A proline, flanked by a valine and a threonine, sits in a loop of the chemotaxis protein CheW from Clostridiaceae. This loop and the nearby strands form the site considered here for an 88-residue helical minibinder. All structures and outcomes below are computational predictions, untested by experiment.

Target sequence: MQVVVFTLGSEKFALETRIVHGIEKMMTITRVPTAPYYIKGLANLRGSIISVINLKSYLNMDNINEEDNIIIIELGEEKVGIMVDNVHEVVDISHDMIERVNDASSYIKGVINFQDSVVTLLEGEMLLEQ

Starting binder: MNAIVKIFKKLFRLIKNNASGELSKEEQEKIDVELLMDLLEYFKEANLSDKEILEVLKQLHKAAKNNGLESLAERLQSLIDYYEKKFQ

Predicted structure:
């Protein structure tokens, strides 16, 4: 399977490219009052209005780094932008490289141990299940 | 998708379509009414404070007025006036 590797602060995460529609630089986001706190707002992606979430906020992470990229994912028939600090690479992995984590949240698929880093693989379709 | 996010997305689509001239007055009126009904349903179902209701209405009104949606802006102003009196 193929994954995109990105950062939130000092931690590395990944999403399956299967649900990734594109990777964008930061864009203008319009705030939506009374939306959940992790909803940054709405953006115009080449004529389509998409919702954008701050993934650090969704995961309740404390971090001061600026979010420089938006990963566009497809959830059902909707496109959603995921704000992340930086996107690093796209990597092919085998399923046996994924270690399951006991008692992990439903949006965590597992952990990938690379030689020099540990990457948390997210279950993108389970993000925003509330 | 969150109800208030859907309402604001509908507004931004109206702004885009108004700028392009794609909608007739009848189609725009229908979408205006749908947006307002969705908004009132959201107020009924969400546990919003008086300030939150007015904040939502004022943000929608500002966006509509700034983008030439005068009929929708007038309807939103009427709702603002109603809720300001109700909350006194």
């Amino acid at each position: 399977m193929q994954v995109v590797v990105f950062t939130l602060g000092s931690e590395k995460f990944a999403l399956e490219t299967r649900i990734v529609h594109g990777i964008e630089k930061m864009m203008t986001i319009t705030r939506v009052p009374t939306a959940p706190y992790y909803i940054k707002g709405l953006a115009n992606l080449r004529g389509s209005i998409i919702s954008v979430i701050n993934l650090k906020s969704y995961l309740n992470m404390d971090n001061i780094n600026e979010e420089d990229n938006i990963i566009i994912i497809e959830l059902g028939e909707e496109k959603v932008g995921i704000m992340v600090d930086n996107v690093h690479e796209v990597v092919d992995i085998s399923h046996d490289m994924i270690e399951r984590v006991n008692d992990a949240s439903s949006y965590i698929k597992g952990v990938i141990n690379f030689q020099d880093s540990v990457v948390t693989l997210l279950e993108g379709e389970m993000l925003l299940e509330q | 998708m969150n109800a208030i996010v859907k309402i604001f997305k509908k507004l931004f689509r109206l702004i885009k379509n108004n700028a392009s001239g794609e909608l007739s007055k009848e189609e725009q009126e229908k979408i205006d009414v749908e947006l307002l009904m969705d908004l009132l349903e959201y107020f009924k179902e969400a546990n919003l404070s008086d300030k939150e209701i007015l904040e939502v209405l004022k943000q929608l009104h500002k966006a509509a007025k700034n983008n030439g949606l005068e009929s929708l802006a007038e309807r939103l102003q009427s709702l603002i006036d109603y809720y300001e009196k109700k909350f006194q």

The starting design has no reliably modelled binding mode. Each mutant is compared with the parent, meaning the best design up to that point, and every mutation is in the binder.

## Mutant 1: R13Q, K16D

Two positive residues on helix 1 are replaced, one by an amide and one by an acid; neither has contacts that can be assigned in the starting model. The mutant is predicted to bind better and becomes the parent. Q13 hydrogen-bonds to the backbone of target G47 and rests on target I49, while D16 grazes target N44 and G47. Shorter, less positive side chains may suit this uncharged patch, though the two effects cannot be separated.

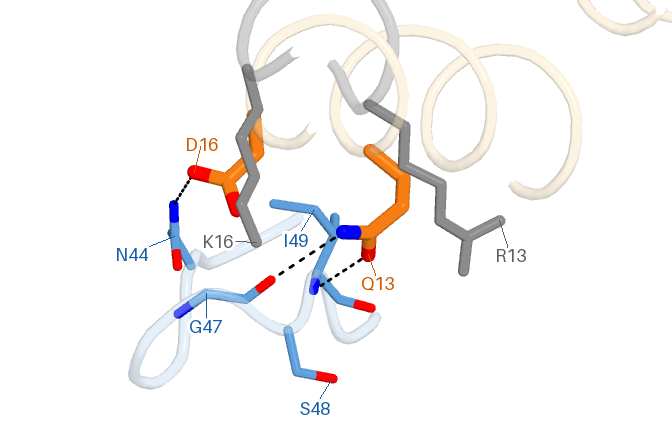
R13Q and K16D near target N44, G47 and I49, with old side chains in gray, new ones in orange and target residues in blue. Only one of the repeated predictions is pictured each time, with dashes for its possible hydrogen bonds; a bond that most other predictions lack is treated as absent in the text.

## Mutant 2: I15V, V56I, F87L

V56, on helix 3, lies against target P33 and T34, whereas I15 (helix 1) and F87 (helix 4) make no lasting contact with the target. These conservative changes bring a large predicted loss, and the binder can no longer be placed with confidence. Trimming I15 and F87 might loosen the binder's own fold, but V56I could also be responsible.

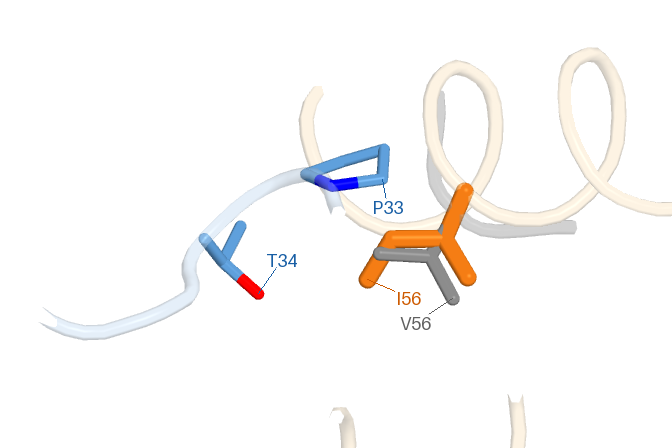
V56I beside target P33 and T34.

## Mutant 3: F8Y, L48A, E55D

All three positions face the proline loop: F8 on helix 1 meets target V32 and P33, the binder's loop residue L48 meets target T34, and E55 on helix 3 meets target P33. The mutant underperforms badly in silico, with no dependable pose. A hydroxyl added at a nonpolar contact and the loss of leucine's bulk are both plausible causes.

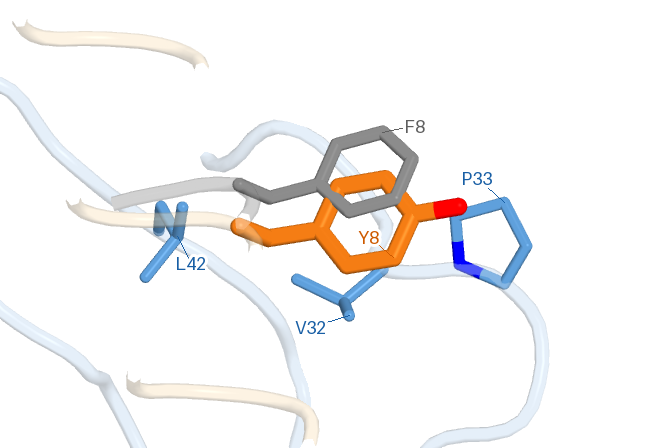
F8Y among target V32, P33 and L42.

## Mutant 4: V56I

Alone this time, the valine against target P33 and T34 gains one carbon. Predicted affinity is essentially unchanged, and the parent is kept. I56 contacts T34 but no longer P33. Its tolerance here suggests that mutant 2 suffered from its other mutations or from the combination.

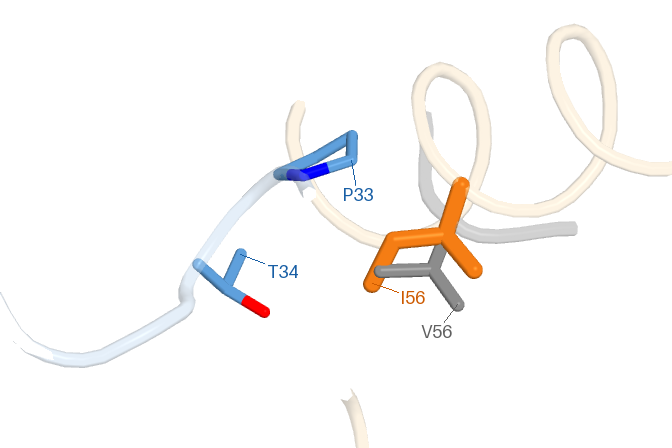
V56I next to target P33 and T34.

## Mutant 5: F8Y, K9N, E55L

F8 and E55 both touch target P33, F8 also reaches target V32, and K9 on helix 1 lies across target L42 and I49. The mutant is far inferior by the score and yields no trustworthy complex. Asparagine lacks the long carbon stem with which lysine can cover hydrophobic residues, although either accompanying mutation may matter as much.

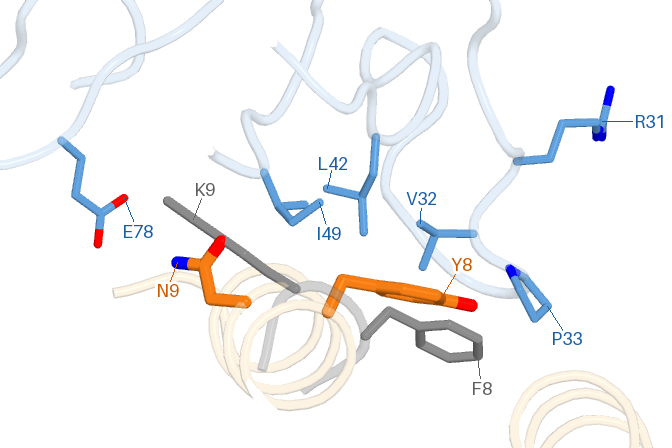
F8Y and K9N, overlaid on the parent's pose, with target V32, P33, L42, I49 and E78.

## Mutant 6: K9N, F12Y

K9 and F12, a turn apart on helix 1, share target L42 and I49, and F12 also touches target T30. The pair of mutations is expected to reduce affinity sharply, and the pose becomes uncertain. Both put a polar group near the same hydrophobic patch, which may be costly to bury.

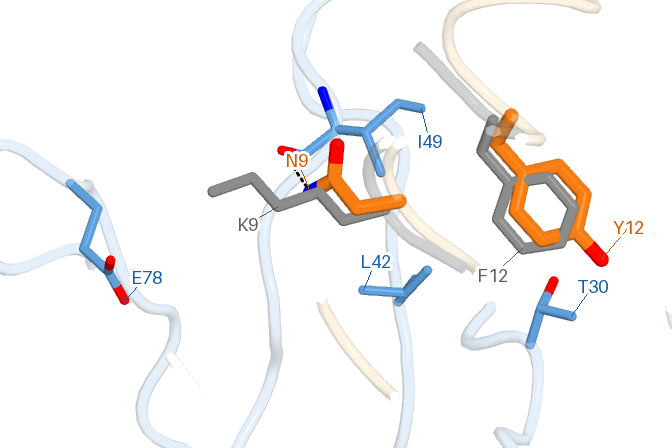
K9N and F12Y near target T30, L42, I49 and E78.

## Mutant 7: F8L, Y42W, E52A

F8 covers target V32 and P33, while target T34 has a hydrogen bond with binder Y42 (helix 2) and a packing contact with binder E52 (helix 3). The result is a large predicted loss, without a credible docking position. The ring at 8, the hydroxyl at 42 and most of the side chain at 52 disappear together, so any of them could be missed.

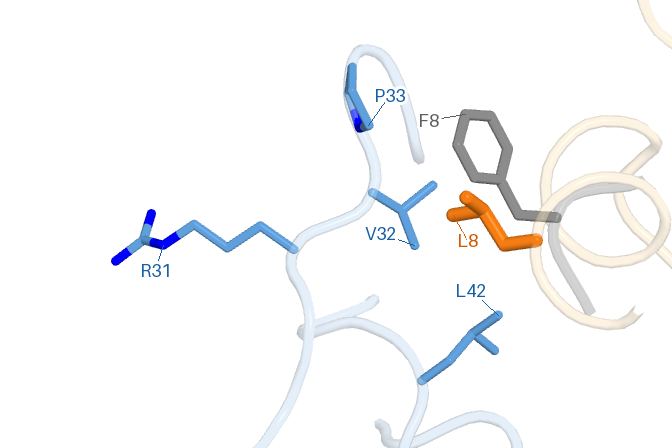
F8L with target R31, V32, P33 and L42.

## Mutant 8: S24T, L69Q, S78V

Binder S24 and L69 lie in loops and S78 in helix 4, and none is in sustained contact with the target. The mutant is predicted to bind far worse, losing its defined pose. Interface contacts do not explain this; an effect on the binder's fold is possible.

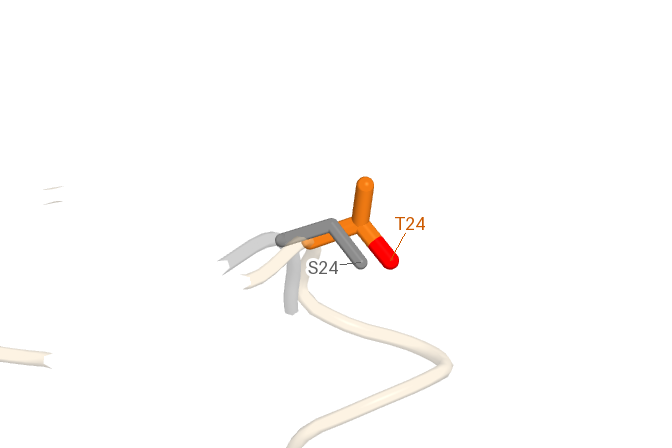
S24T, with no target residue close enough to be drawn.

## Mutant 9: F8W, D16Y, E52A

Larger aromatics replace F8, which sits on target V32 and P33, and D16, which skims target N44 and G47; E52, against target T34, is cut back. This combination underperforms by a wide margin in silico and has no convincing pose. Crowding along helix 1 is one possibility, and lost packing on T34 another.

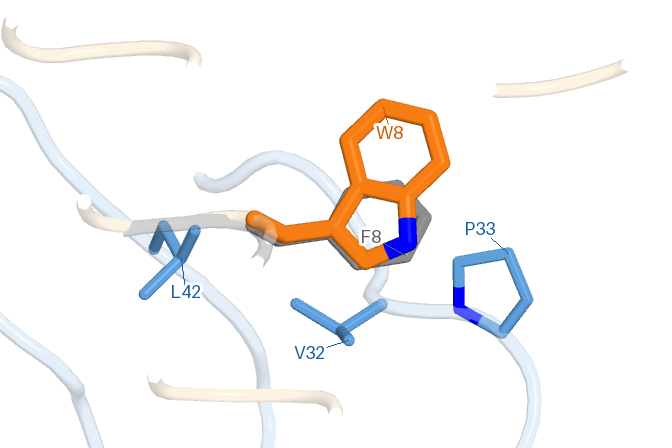
F8W beside target V32, P33 and L42.

## Mutant 10: F12L, Q59T, L79K

F12 spans target T30, L42 and I49, Q59 on helix 3 touches target P33, and L79 on helix 4 has no persistent target contact. The set is expected to enhance affinity, and all three mutations are carried forward. L12 keeps target L42 and I49, T59 keeps P33, and K79 stays off the interface. Binder Y42 gains a hydrogen bond to the target's T34 backbone, while Q13 loses its bond to target G47. Smaller side chains may let the helices settle differently, but no single mutation can be credited.

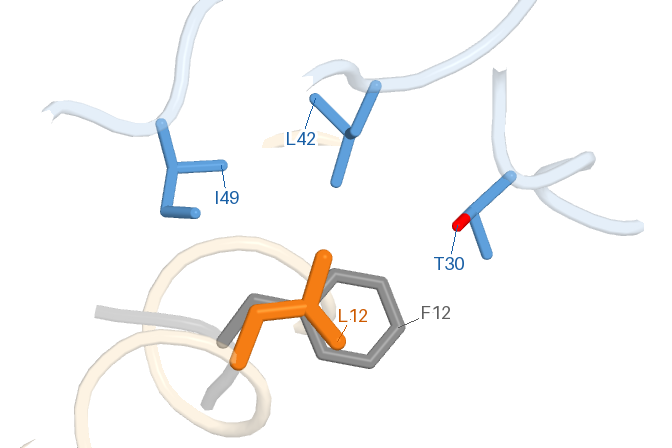
F12L against target T30, L42 and I49.

## Mutant 11: V5L, F8M, K9R

On helix 1, V5 brushes target V32, A35, I39, L42 and S51, and F8 contacts target V32 and P33. K9 now lies along target I49, hydrogen-bonds to its backbone and forms a salt bridge with target E78. The mutant is markedly inferior by the score, with no reliable binding mode. Since charge and hydrophobic character are preserved, side-chain shape probably matters on this face.

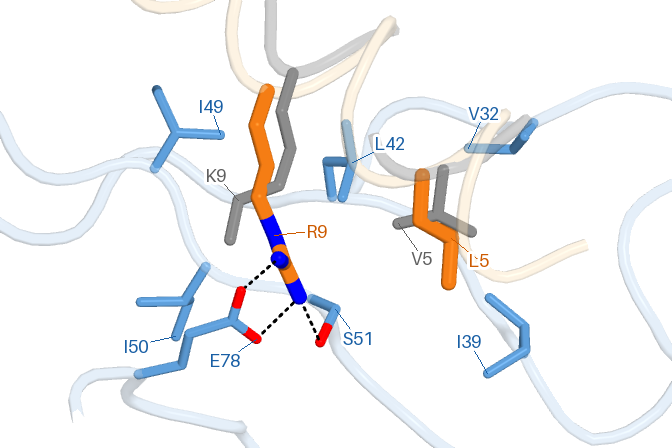
V5L and K9R near target V32, I39, L42, I49, S51 and E78.

## Mutant 12: E55R

This mutation reverses the charge of E55, which forms a salt bridge with target R31 and leans on target P33. It gives a predicted loss. R55 still touches P33, but the salt bridge is gone, and two neighbouring arginines probably repel each other.

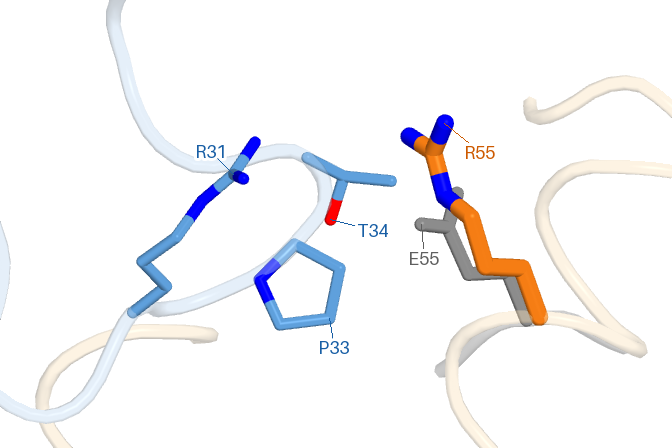
E55R with target R31, P33 and T34.

## Mutant 13: M1Y, N2Y, F8W

At the binder's N-terminus, M1 touches target E78 and N2 touches target P36; F8 rests on target V32 and P33. With bulky rings at all three positions, the mutant is predicted to bind much worse and cannot be docked confidently. F8W recurs from mutant 9, hinting that tryptophan is too large, although it is not isolated in either case.

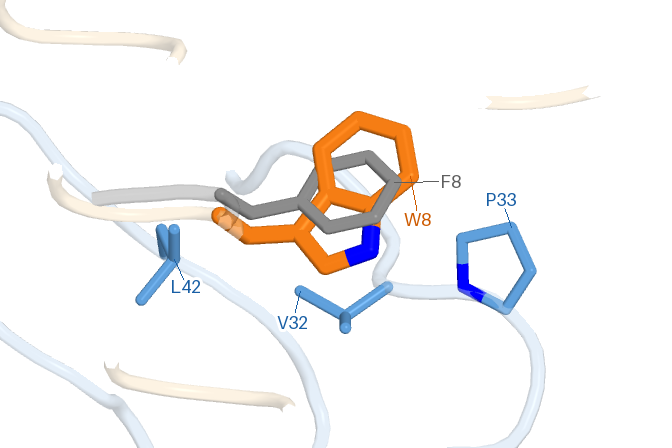
F8W near target V32, P33 and L42.

## Mutant 14: E55D

The acid that pairs with target R31 and contacts target P33 is shortened by one carbon. The mutant outperforms the parent in silico and replaces it. D55 keeps both interactions, T59 gains a hydrogen bond to target R31, and L12 reaches target T30. Binder Y42 loses its bond to the target's T34 backbone, and V56 its contact with T34. A shorter acid may hold R31 where T59 can also engage it. The loss in mutant 3 thus probably owes more to F8Y or L48A.

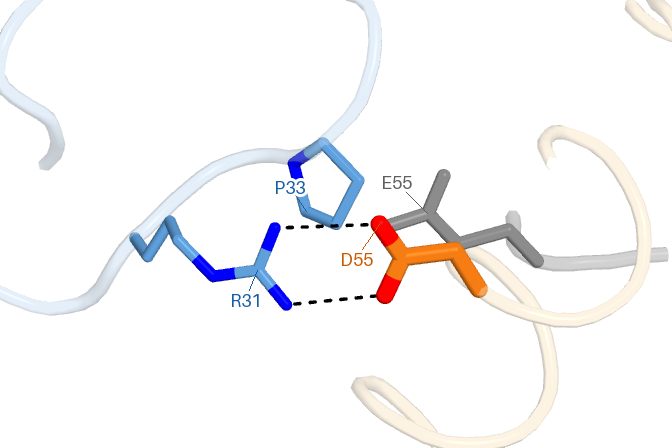
E55D beside target R31 and P33.

## Mutant 15: M1A, Q13E, V56S

M1 only grazes target E78, Q13 lies on target I49, and V56 lies on target P33. A large predicted loss follows. A1 has no steady contact, E13 hardly reaches I49, and S56 merely brushes P33 and T34. Since isoleucine is tolerated at 56 in an earlier parent, serine may be too small and polar, though the new charge beside I49 could also contribute.

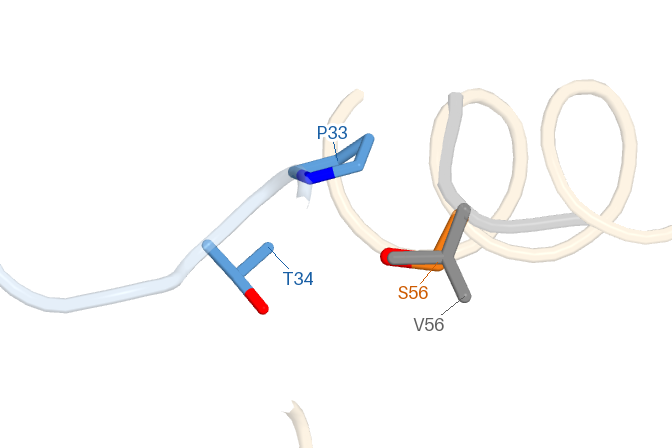
V56S near target P33 and T34.

## Mutant 16: Y42L

Binder Y42 still hydrogen-bonds to target T34. Changing it to leucine is expected to reduce affinity greatly. The new side chain makes no lasting target contact, and binder V56 loses its hold on target P33. Tyrosine's reach and hydroxyl therefore seem to secure the loop and support neighbouring contacts, consistent with the loss in mutant 7, which includes Y42W.

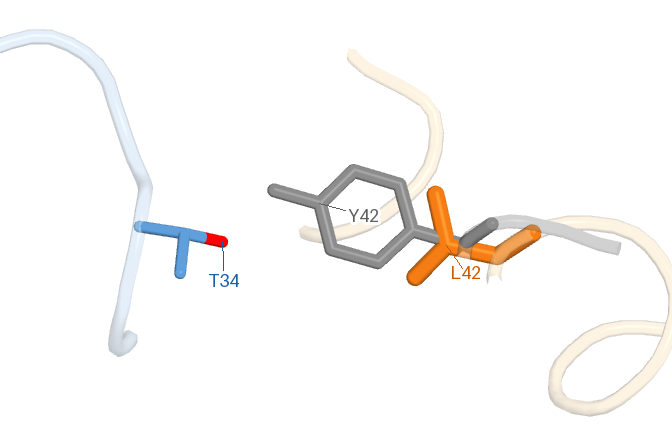
Binder mutation Y42L beside target T34.

## Mutant 17: N2H, L60A, A63V

N2 touches target P36, while L60 and A63 on helix 3 have no regular contact with the target. The mutant is superior by the score and becomes the parent. H2 remains against P36, A60 stays off the interface, and V63 lightly touches target T30. A histidine ring may cover proline better, or helix 3 may repack; the contacts change too little to decide.

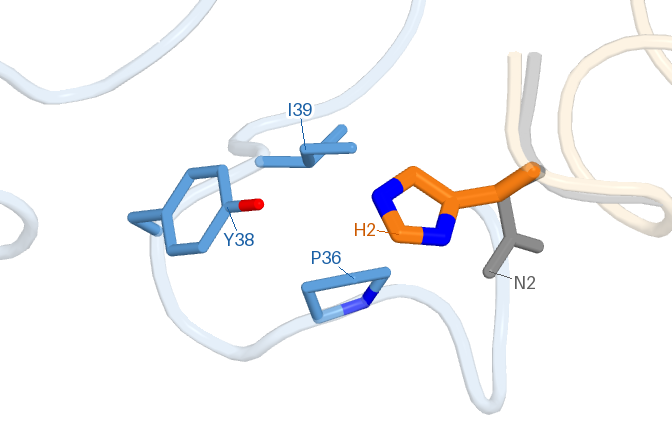
N2H near target P36, Y38 and I39.

## Mutant 18: I4L, K9D, D55S

I4 on helix 1 contacts target V32 and A35, K9 covers target L42 and I49, and D55 pairs with target R31 while touching P33. The mutant is predicted to bind far worse, and no firm pose remains. Serine cannot form the salt bridge, and aspartate brings a short, negative side chain near a hydrophobic patch and target E78. Either could contribute, as could the altered branching at 4.

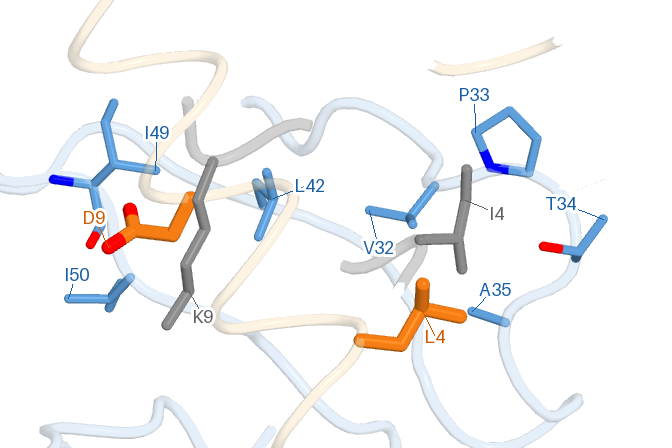
I4L and K9D with target V32, A35, L42 and I49.

## Mutant 19: F8T, L48H

Polar residues replace F8, on target V32 and P33, and L48, on target T34. The outcome is a steep predicted loss, with the binder's position unresolved. Both mutations probably weaken the nonpolar cover around the proline loop.

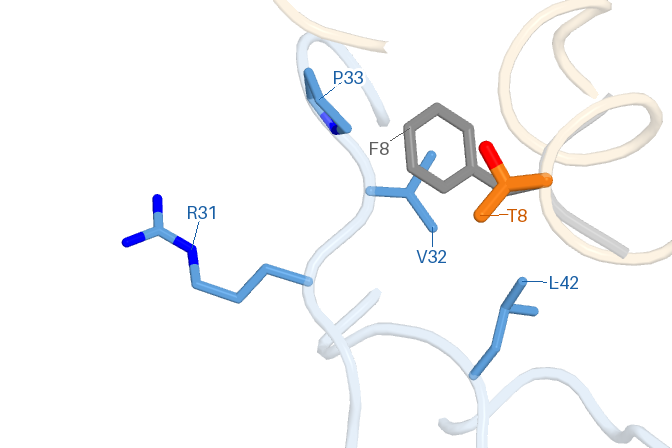
F8T near target R31, V32, P33 and L42.

## What the target favors

The best design is mutant 17, which carries N2H, F12L, R13Q, K16D, E55D, Q59T, L60A, A63V and L79K. It is predicted to bind far better than the start, with a confidently modelled interface.

Final binder: MHAIVKIFKKLLQLIDNNASGELSKEEQEKIDVELLMDLLEYFKEANLSDKEILDVLKTAHKVAKNNGLESLAERLQSKIDYYEKKFQ

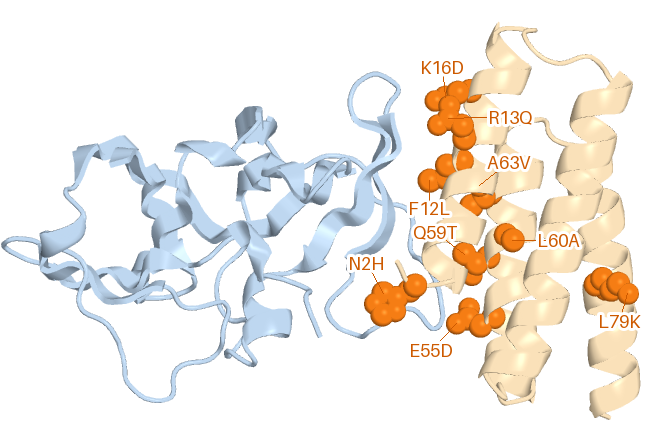
The final complex, with the target in pale blue, the binder in pale orange and side chains that differ from the start as orange spheres.

The predictions favor a binder that surrounds the target's proline loop. Binder F8, D55, V56 and T59 enclose target P33, I4 and F8 cover target V32, and H2 meets target P36. Target T34 is held by binder L48 and E52 and by a hydrogen bond from Y42. Along the target's strands, binder K9 and L12 cover L42 and I49, and D16 hydrogen-bonds to N44.

The clearest preferences, each from a single mutation, are tyrosine at binder position 42 and an acid at 55, ideally aspartate, opposite target R31. Position 56 accepts valine or isoleucine. Phenylalanine at 8, lysine at 9 and leucine at 48 appear worth keeping, since every mutant altering them fares much worse in silico, although always with other mutations present. The models argue against a positive charge facing R31 and, more tentatively, against short polar groups on the hydrophobic patches, added bulk on helix 1, and the assumption that positions away from the interface are free to change.